The target was a flavin reductase from Micromonospora, possibly just one domain of it. The site was a mostly helical surface, where hydrophobic side chains lay beside a cluster of glutamates.

This was the target sequence: MSSGPVEHVASRPTWRCRACGTAWPCSPAKLRLLAEYRENLPNLMVYLVTLREEAAEQLAGLGGSEPPTDLHRRFTDWVPARPR

The binder was a nanobody, which began as: QVQLVETGGGLVQTGGSLRLSCKASGRGLRFYAIGWFRQAPGKERDFVAKIIWIVGLTTYADSVKGRFTISRDNASNMVYLLMNNLKPEDTAVYYCAARDLRYHPPGNDDNFAYWGQGTQVTVSS

In silico complex, binder last:
């Protein structure tokens, strides 16, 4: 059982933020990731695509009859194409 | 939990070509980066190339760009390193390695958790 971390990281298999309870990535997680990867957005995309695939598999396993929708928008579409 | 077996090493003349193969096995290979590293006697192990399995994105060390090509075959779980225009300084033991990107996000480090046994490449003048 998690001890209630203050960090904005995803819980598996539900993919909710451990800190704020919203769908991960939450706004604080997005800001942290953009800051960490500001000089290498391609690496951020690789990471988020990897996590999107993990989430798609796990969310489908929670017994929903439909595949998760909008995972592209949730995980990757908020990343700018180039830093500005 | 990921196993890697390299094949294809050997002796080749300067200017020649060689293709190394890495057979990967294990669960969740699509979440991995697979890389090639090399180590000459008495030297530190150097990064050569890597491929991000799920998207096919490749990265190369400057010393091999334009000469080496990394690729993967999803059907056979093989990763290849095609080495063209080989030079004596390419002589080394070549290792296949794997990194689980779910737990070790991409960054500046090239720390990989799983390693093959290595295959010798010798480039003669």
């Amino acid at each position: 059982m998690s001890s209630g971390p203050v960090e904005h990281v995803a819980s598996r298999p539900t993919w909710r933020c451990r800190a704020c309870g919203t769908a991960w990535p939450c706004s604080p997680a997005k800001l942290r990731l953009l800051a960490e990867y500001r000089e290498n957005l391609p690496n951020l995309m690789v990471y988020l695509v990897t996590l999107r695939e993990e989430a798609a598999e796990q969310l489908a396993g929670l017994g929903g009859s439909e595949p998760p929708t909008d995972l592209h928008r949730r995980f990757t579409d908020w990343v700018p194409a180039r830093p500005r | 939990q990921v196993q890697l077996v390299e094949t294809g090493g050997g002796l080749v003349q300067t200017g020649g070509s060689l293709r190394l193969s890495c057979k990967a096995s294990g669960r969740g290979l699509r979440f991995y980066a697979i890389g090639w590293f090399r180590q000459a006697p008495g030297k530190e192990r150097d990064f050569v190339a890597k491929i991000i399995w799920i998207v096919g994105l490749t990265t190369y060390a400057d010393s091999v760009k334009g000469r080496f090509t990394i690729s993967r075959d999803n059907a056979s779980n093989m990763v290849y390193l095609l080495m063209n225009n080989l030079k004596p300084e390419d002589t080394a033991v070549y290792y296949c390695a794997a990194r689980d990107l779910r737990y070790h996000p991409p960054g500046n480090d090239d720390n990989f958790a799983y390693w093959g046994q290595g295959t010798q490449v010798t480039v003669s003048s």

Nothing here came from a binding experiment; every structure and outcome was computed. Residues are numbered sequentially along each chain, not by an antibody scheme.

At the start, the binder's CDR1 loop faced the glutamates, CDR2 rested on the target's Val46, Val49 and Glu53, and CDR3 reached toward its Tyr37 and Tyr47. Each variant was built on the best design so far and compared with it, and only improvements were carried forward.

The first variant changed isoleucine 54 to methionine, valine 55 to tyrosine and proline 106 to tryptophan. On the target, the isoleucine had touched Glu53, the valine Val49, and the proline Asn43, Val46 and Tyr47, with a backbone hydrogen bond to Tyr37. The combination was expected to hurt. The binder shifted, and its tryptophan lay against the target's Arg32, Leu33 and Glu36, suggesting that the bulkier set did not fit the original arrangement.

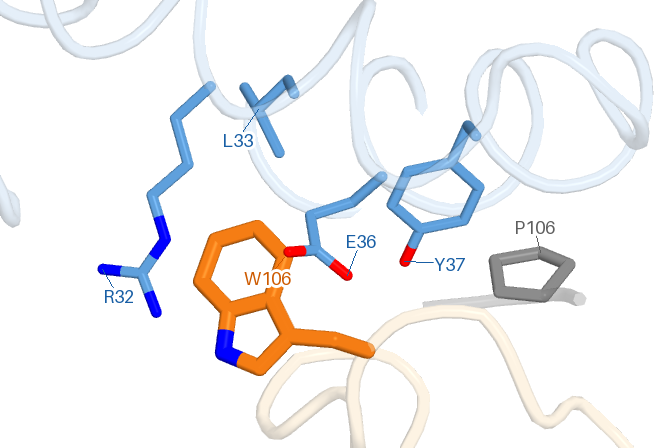
Proline 106 (gray, old binder overlaid on the new pose) to tryptophan (orange), with target Arg32, Leu33, Glu36 and Tyr37 (blue). The close-ups each come from a single predicted structure, whose polar contacts are dashed; some don't hold up in repeat predictions, and the text doesn't count them.

Next came arginine 30 to isoleucine, leucine 57 to isoleucine and proline 105 to alanine. The arginine had formed salt bridges with the target's Glu53 and Glu57, the leucine had grazed Val46, and the proline had rested on Tyr47. These changes were predicted to be harmless, though no gain. The salt bridges vanished, but new hydrogen bonds may have compensated, from the alanine's backbone to target Tyr37 and Asn43 and from binder His104 to target Glu36.

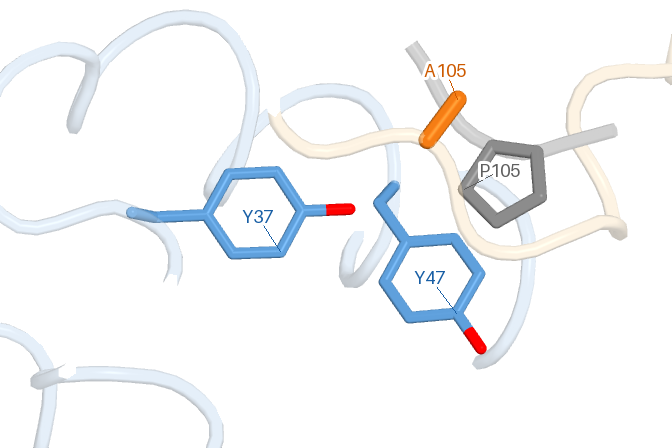
Proline 105 to alanine, with target Tyr37 and Tyr47.

Another variant combined phenylalanine 31 to leucine, leucine 57 to threonine and aspartate 110 to tyrosine. Only the phenylalanine had made substantial contact, covering the target's Thr50, Glu53 and Glu54. This was expected to hurt badly. The binder could not be placed reliably, perhaps for want of the aromatic ring.

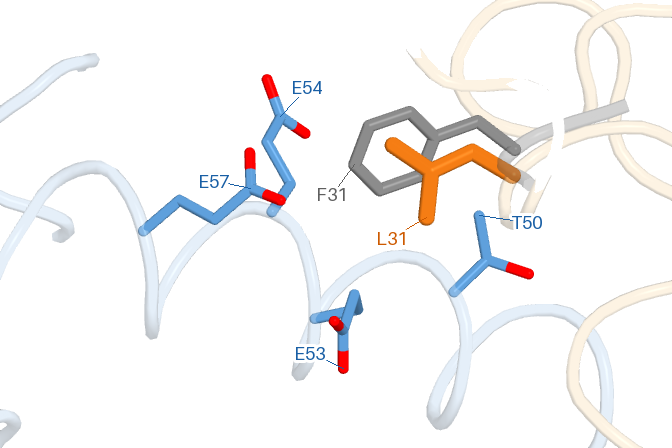
Phenylalanine 31 to leucine, with target Thr50, Glu53, Glu54 and Glu57.

Changing leucine 57 to serine, where the binder brushed the target's Val46, was predicted to be neutral. Serine brushed the same valine, so this position seemed peripheral.

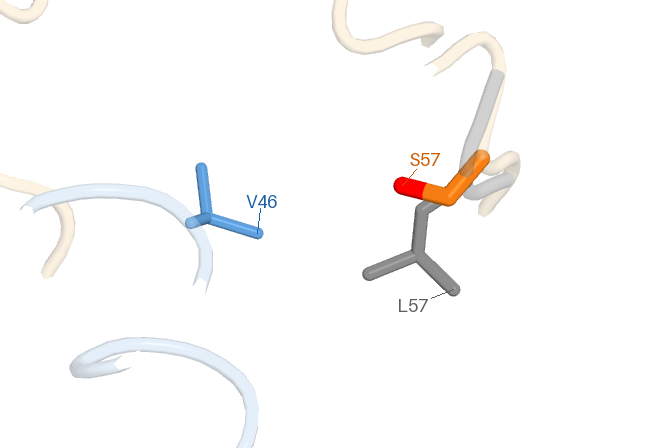
Leucine 57 to serine, with target Val46.

Phenylalanine 31 to leucine then returned, alongside arginine 102 to proline. Both original residues had leaned on the target's Glu54. The pair was predicted to be very harmful, and no dependable pose emerged. Besides the loss of the ring, proline may have constrained CDR3 unfavorably.

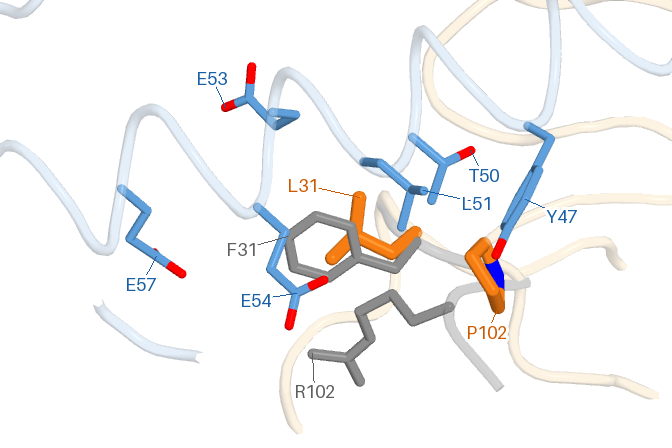
Arginine 102 to proline and phenylalanine 31 to leucine, overlaid on the earlier pose, with target residues including Thr50, Leu51 and Glu54.

Glycine 107 to threonine altered a residue in light contact with the target's Asn43. It was expected to make little difference. That contact persisted, and binder Asn108 gained a hydrogen bond to target Asn40, apparently of little net value.

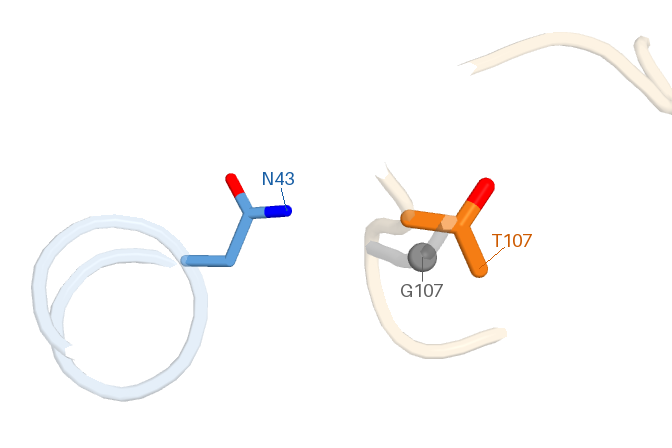
Glycine 107 to threonine, with target Asn43.

Then came valine 55 to isoleucine and proline 105 to tyrosine, at positions resting on the target's Val49 and Tyr47, respectively. Together they were predicted to be helpful, and both were kept. Neither new residue made much contact, but binder Leu101 now met target Val46, binder Arg102 met target Leu51, and binder His104 hydrogen-bonded to target Tyr37. The benefit may have come from CDR3 resettling, even though its Pro106 lost contacts.

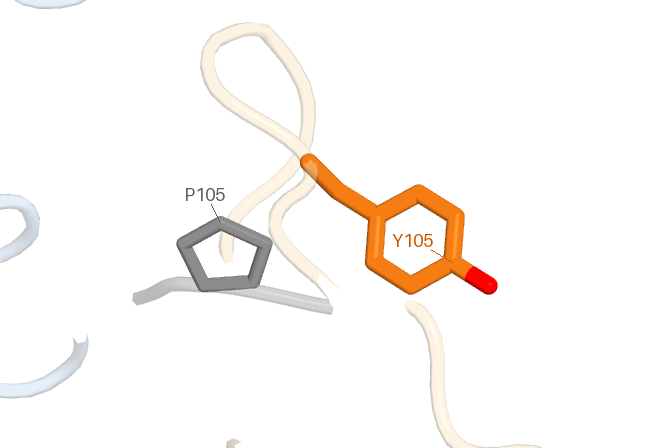
Proline 105 to tyrosine, with the old binder overlaid on the new pose.

The following variant changed isoleucine 52 to leucine, arginine 99 to lysine and leucine 101 to glycine. On the target, the isoleucine had touched Val46, the arginine had skimmed Asn43, and the leucine had covered Val46 and Thr50. The set was expected to hurt greatly. Position 52 held its contact, the lysine made no lasting one, and the glycine only grazed target Tyr47 and Thr50. Removing a hydrophobic side chain probably left that patch poorly covered.

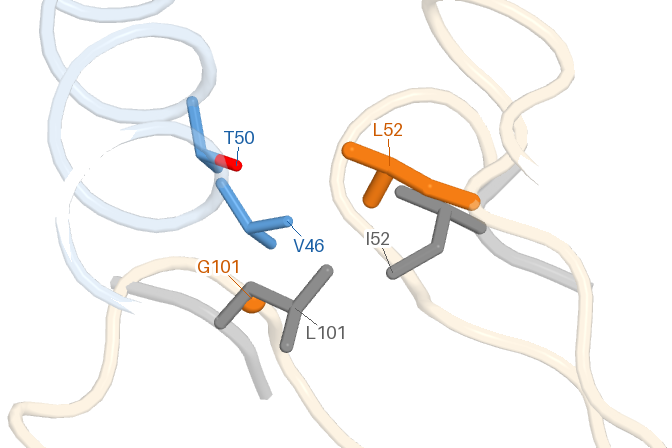
Leucine 101 to glycine and isoleucine 52 to leucine, with target Val46 and Thr50.

Two of those positions changed again, arginine 99 to leucine and leucine 101 to isoleucine, along with isoleucine 54 to leucine, which sat against the target's Glu53. This was expected to help, and it became the best design so far. Position 99 made no lasting contact, but binder Leu54 added target Val49, binder Ile101 added target Tyr47, and binder Tyr105 settled onto target Asn43 and Val46. Leucine and isoleucine differ only in branching, so a closer fit of shape was a plausible reason.

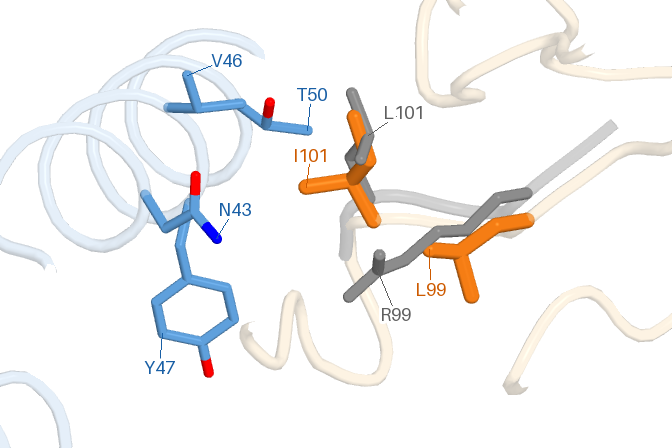
Leucine 101 to isoleucine and arginine 99 to leucine, with target Asn43, Val46, Tyr47 and Thr50.

Next were isoleucine 101 to leucine, tyrosine 105 to proline and alanine 113 to aspartate. The isoleucine had covered the target's Val46, Tyr47 and Thr50, while the alanine had no stable partner. The tyrosine had lain on target Asn43, Val46 and Tyr47, its backbone hydrogen-bonded to Tyr37. These changes were predicted to be strongly harmful. The leucine retained only Thr50 and the proline scarcely reached Tyr37, so thinner CDR3 packing was the likely cost.

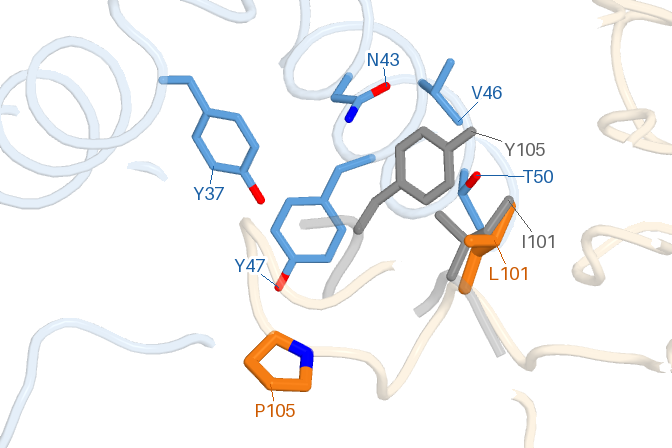
Isoleucine 101 to leucine and tyrosine 105 to proline, with target Tyr37, Asn43, Val46, Tyr47 and Thr50.

Phenylalanine 31 to proline and tyrosine 105 to phenylalanine altered two rings, one by the target's glutamates and one by its Asn43. The pair was expected to hurt severely, and the binder's position became uncertain. Proline seemed the likelier cause, since the other change removed only a hydroxyl.

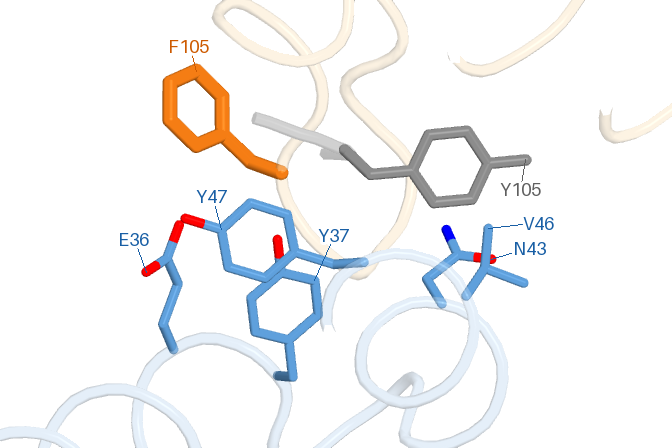
Tyrosine 105 to phenylalanine, overlaid on the earlier pose, with target residues including Tyr37, Asn43 and Tyr47.

Leucine 54 to glycine came with arginine 102 to histidine. The leucine had touched the target's Val49 and Glu53, and the arginine its Leu51 and Glu54. Considerable harm was predicted, with no trustworthy pose. Possibly the shorter residues could not reach the helix.

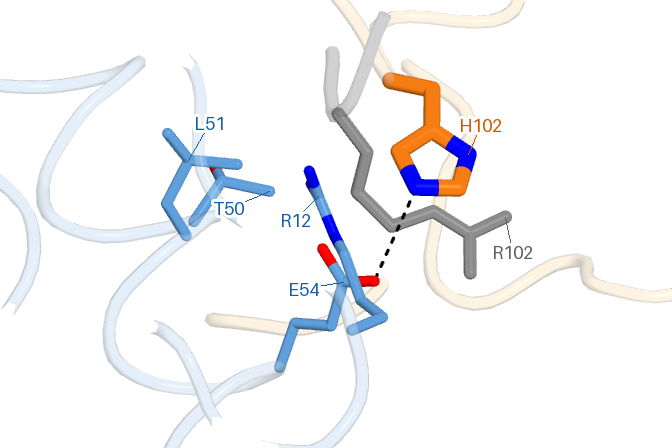
Arginine 102 to histidine, with target Arg12, Thr50, Leu51 and Glu54.

Another variant changed phenylalanine 31 to asparagine, histidine 104 to phenylalanine and tyrosine 105 to isoleucine, replacing both well-packed rings and a light contact with the target's Tyr47. It was predicted to be very harmful. Without a reliable pose, contacts could not show which change mattered.

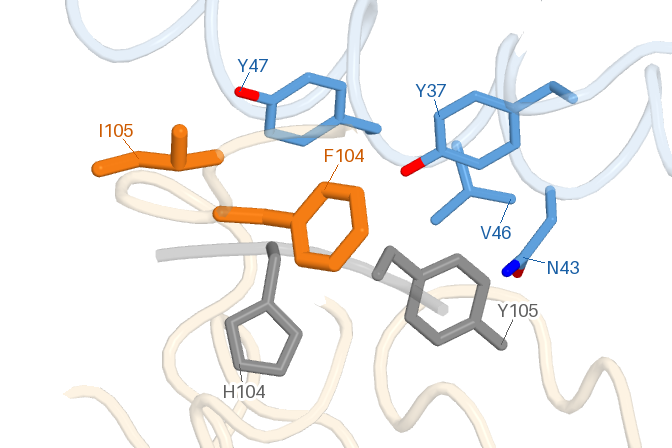
Histidine 104 to phenylalanine and tyrosine 105 to isoleucine, with target Tyr37, Asn43, Val46 and Tyr47.

Phenylalanine 31 to leucine, leucine 54 to valine and tyrosine 105 to aspartate followed, at positions that had lined the target from Tyr37 to Glu54. These were expected to hurt a great deal. No convincing placement emerged, perhaps because three packing side chains shrank at once.

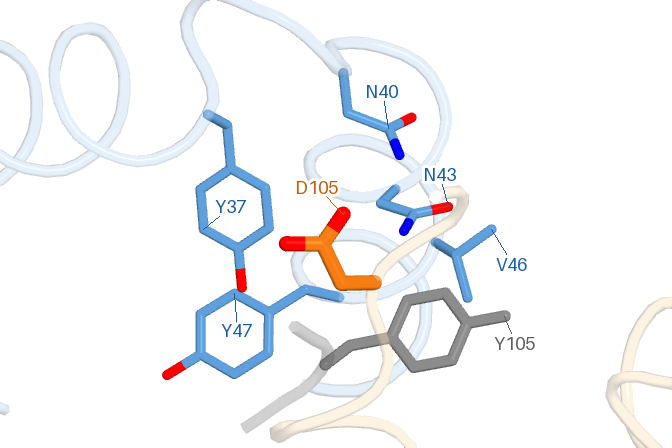
Tyrosine 105 to aspartate, overlaid on the earlier pose, with target residues including Asn43, Val46 and Tyr47.

Proline 106 to lysine replaced a residue whose backbone hydrogen-bonded to the target's Asn43. The change was predicted to be harmless, without helping. The bond survived and the lysine formed a salt bridge with target Glu36, but such pairs often do little more than repay the cost of shedding water.

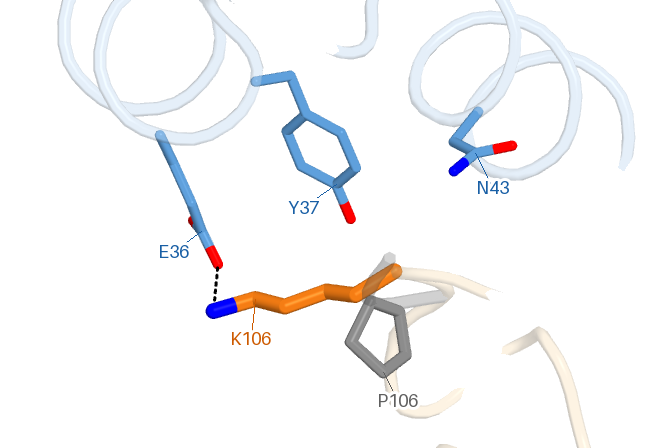
Proline 106 to lysine, with target Glu36, Tyr37 and Asn43.

Phenylalanine 31 to glutamine replaced only the ring lying over the target's Thr50, Glu53 and Glu54. This alone was expected to hurt badly, and the binder could no longer be placed with confidence. The ring probably covered the nonpolar parts of those side chains in a way that flexible, polar glutamine could not.

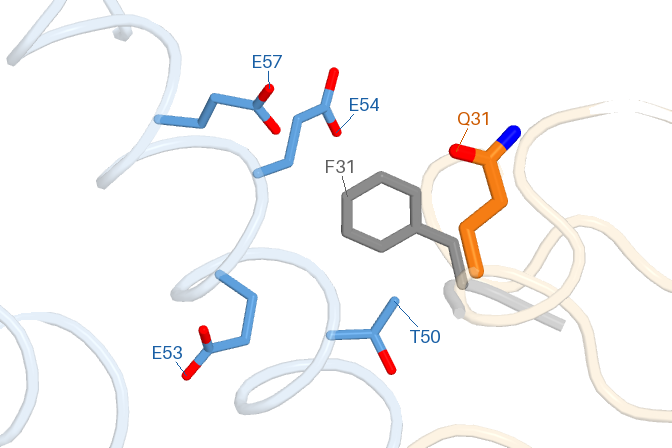
Phenylalanine 31 to glutamine, with target Thr50, Glu53, Glu54 and Glu57.

Then came isoleucine 55 to valine, leucine 57 to isoleucine and tyrosine 105 to proline. The first two had only brushed the target, whereas the tyrosine had covered its Asn43, Val46 and Tyr47. The variant was predicted to be harmful. The new proline kept only Tyr47, and binder Ile101 lost target Val46. Binder Pro106 took over the tyrosine's packing partners, apparently an incomplete substitute.

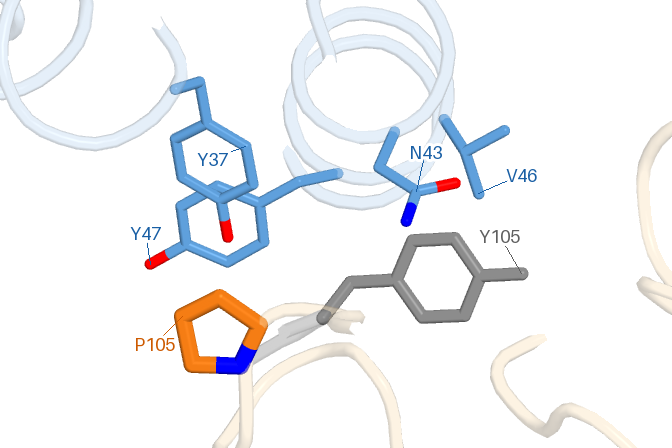
Tyrosine 105 to proline, with target Tyr37, Asn43, Val46 and Tyr47.

Histidine 104 to glycine removed a side chain that grazed the target's Tyr47. It was expected to help, and was kept. The glycine lightly touched target Tyr37 and Tyr47, while binder Pro106 lost its hydrogen bond to target Asn43. The contacts did not explain the gain, though glycine may have eased strain in the loop.

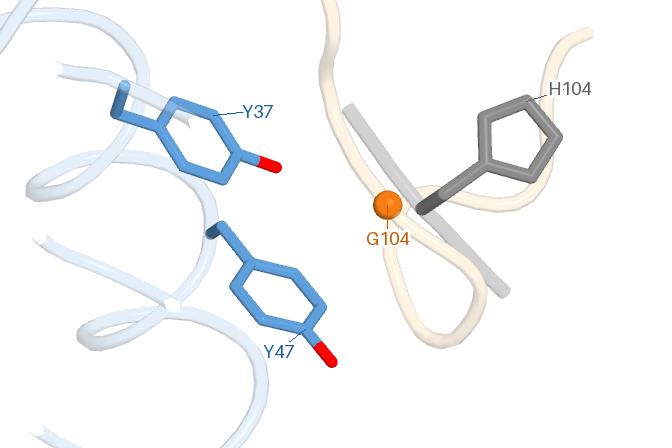
Histidine 104 to glycine, with target Tyr37 and Tyr47.

That variant was the best overall, predicted to be far better than the start, with a confidently modelled interface. It carried Leu54, Ile55, Leu99, Ile101, Gly104 and Tyr105: QVQLVETGGGLVQTGGSLRLSCKASGRGLRFYAIGWFRQAPGKERDFVAKIIWLIGLTTYADSVKGRFTISRDNASNMVYLLMNNLKPEDTAVYYCAALDIRYGYPGNDDNFAYWGQGTQVTVSS

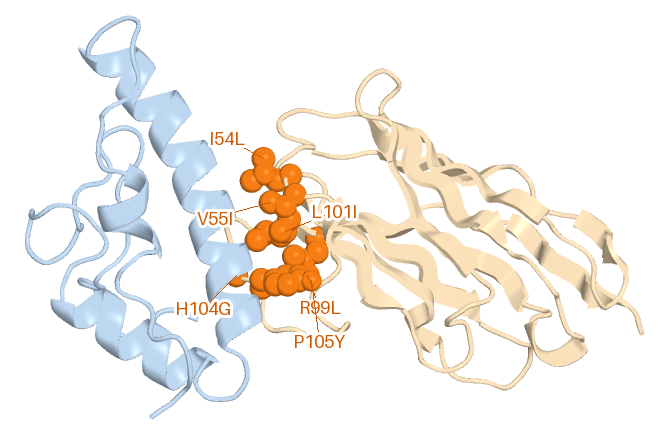
The final complex, with the target pale blue, the binder pale orange and the changed side chains as orange spheres.

So what did this target want? The predictions favored well-fitted hydrophobic and aromatic side chains along its helical face. The clearest case was binder Phe31, over target Thr50, Glu53 and Glu54, since every variant lacking it fared far worse. The binder's Ile52, Leu54 and Ile101 covered the patch around target Val46 and Val49, its long Arg102 reached target Leu51 and Glu54, and its Tyr105 lay on target Asn43 and Val46, though these five were only ever changed in combination. Glycine at binder position 104 was favored on its own.

Salt bridges seemed to count for less, as neither adding one at binder position 106 nor losing those of Arg30, amid other changes, moved the outcome. Binder positions 57 and 107 tolerated small polar residues. What the predictions disfavored was replacing Phe31, along with combinations that put glycine at binder position 54 or 101, shortened Arg102, gave up Tyr105, or brought large rings to both 55 and 106.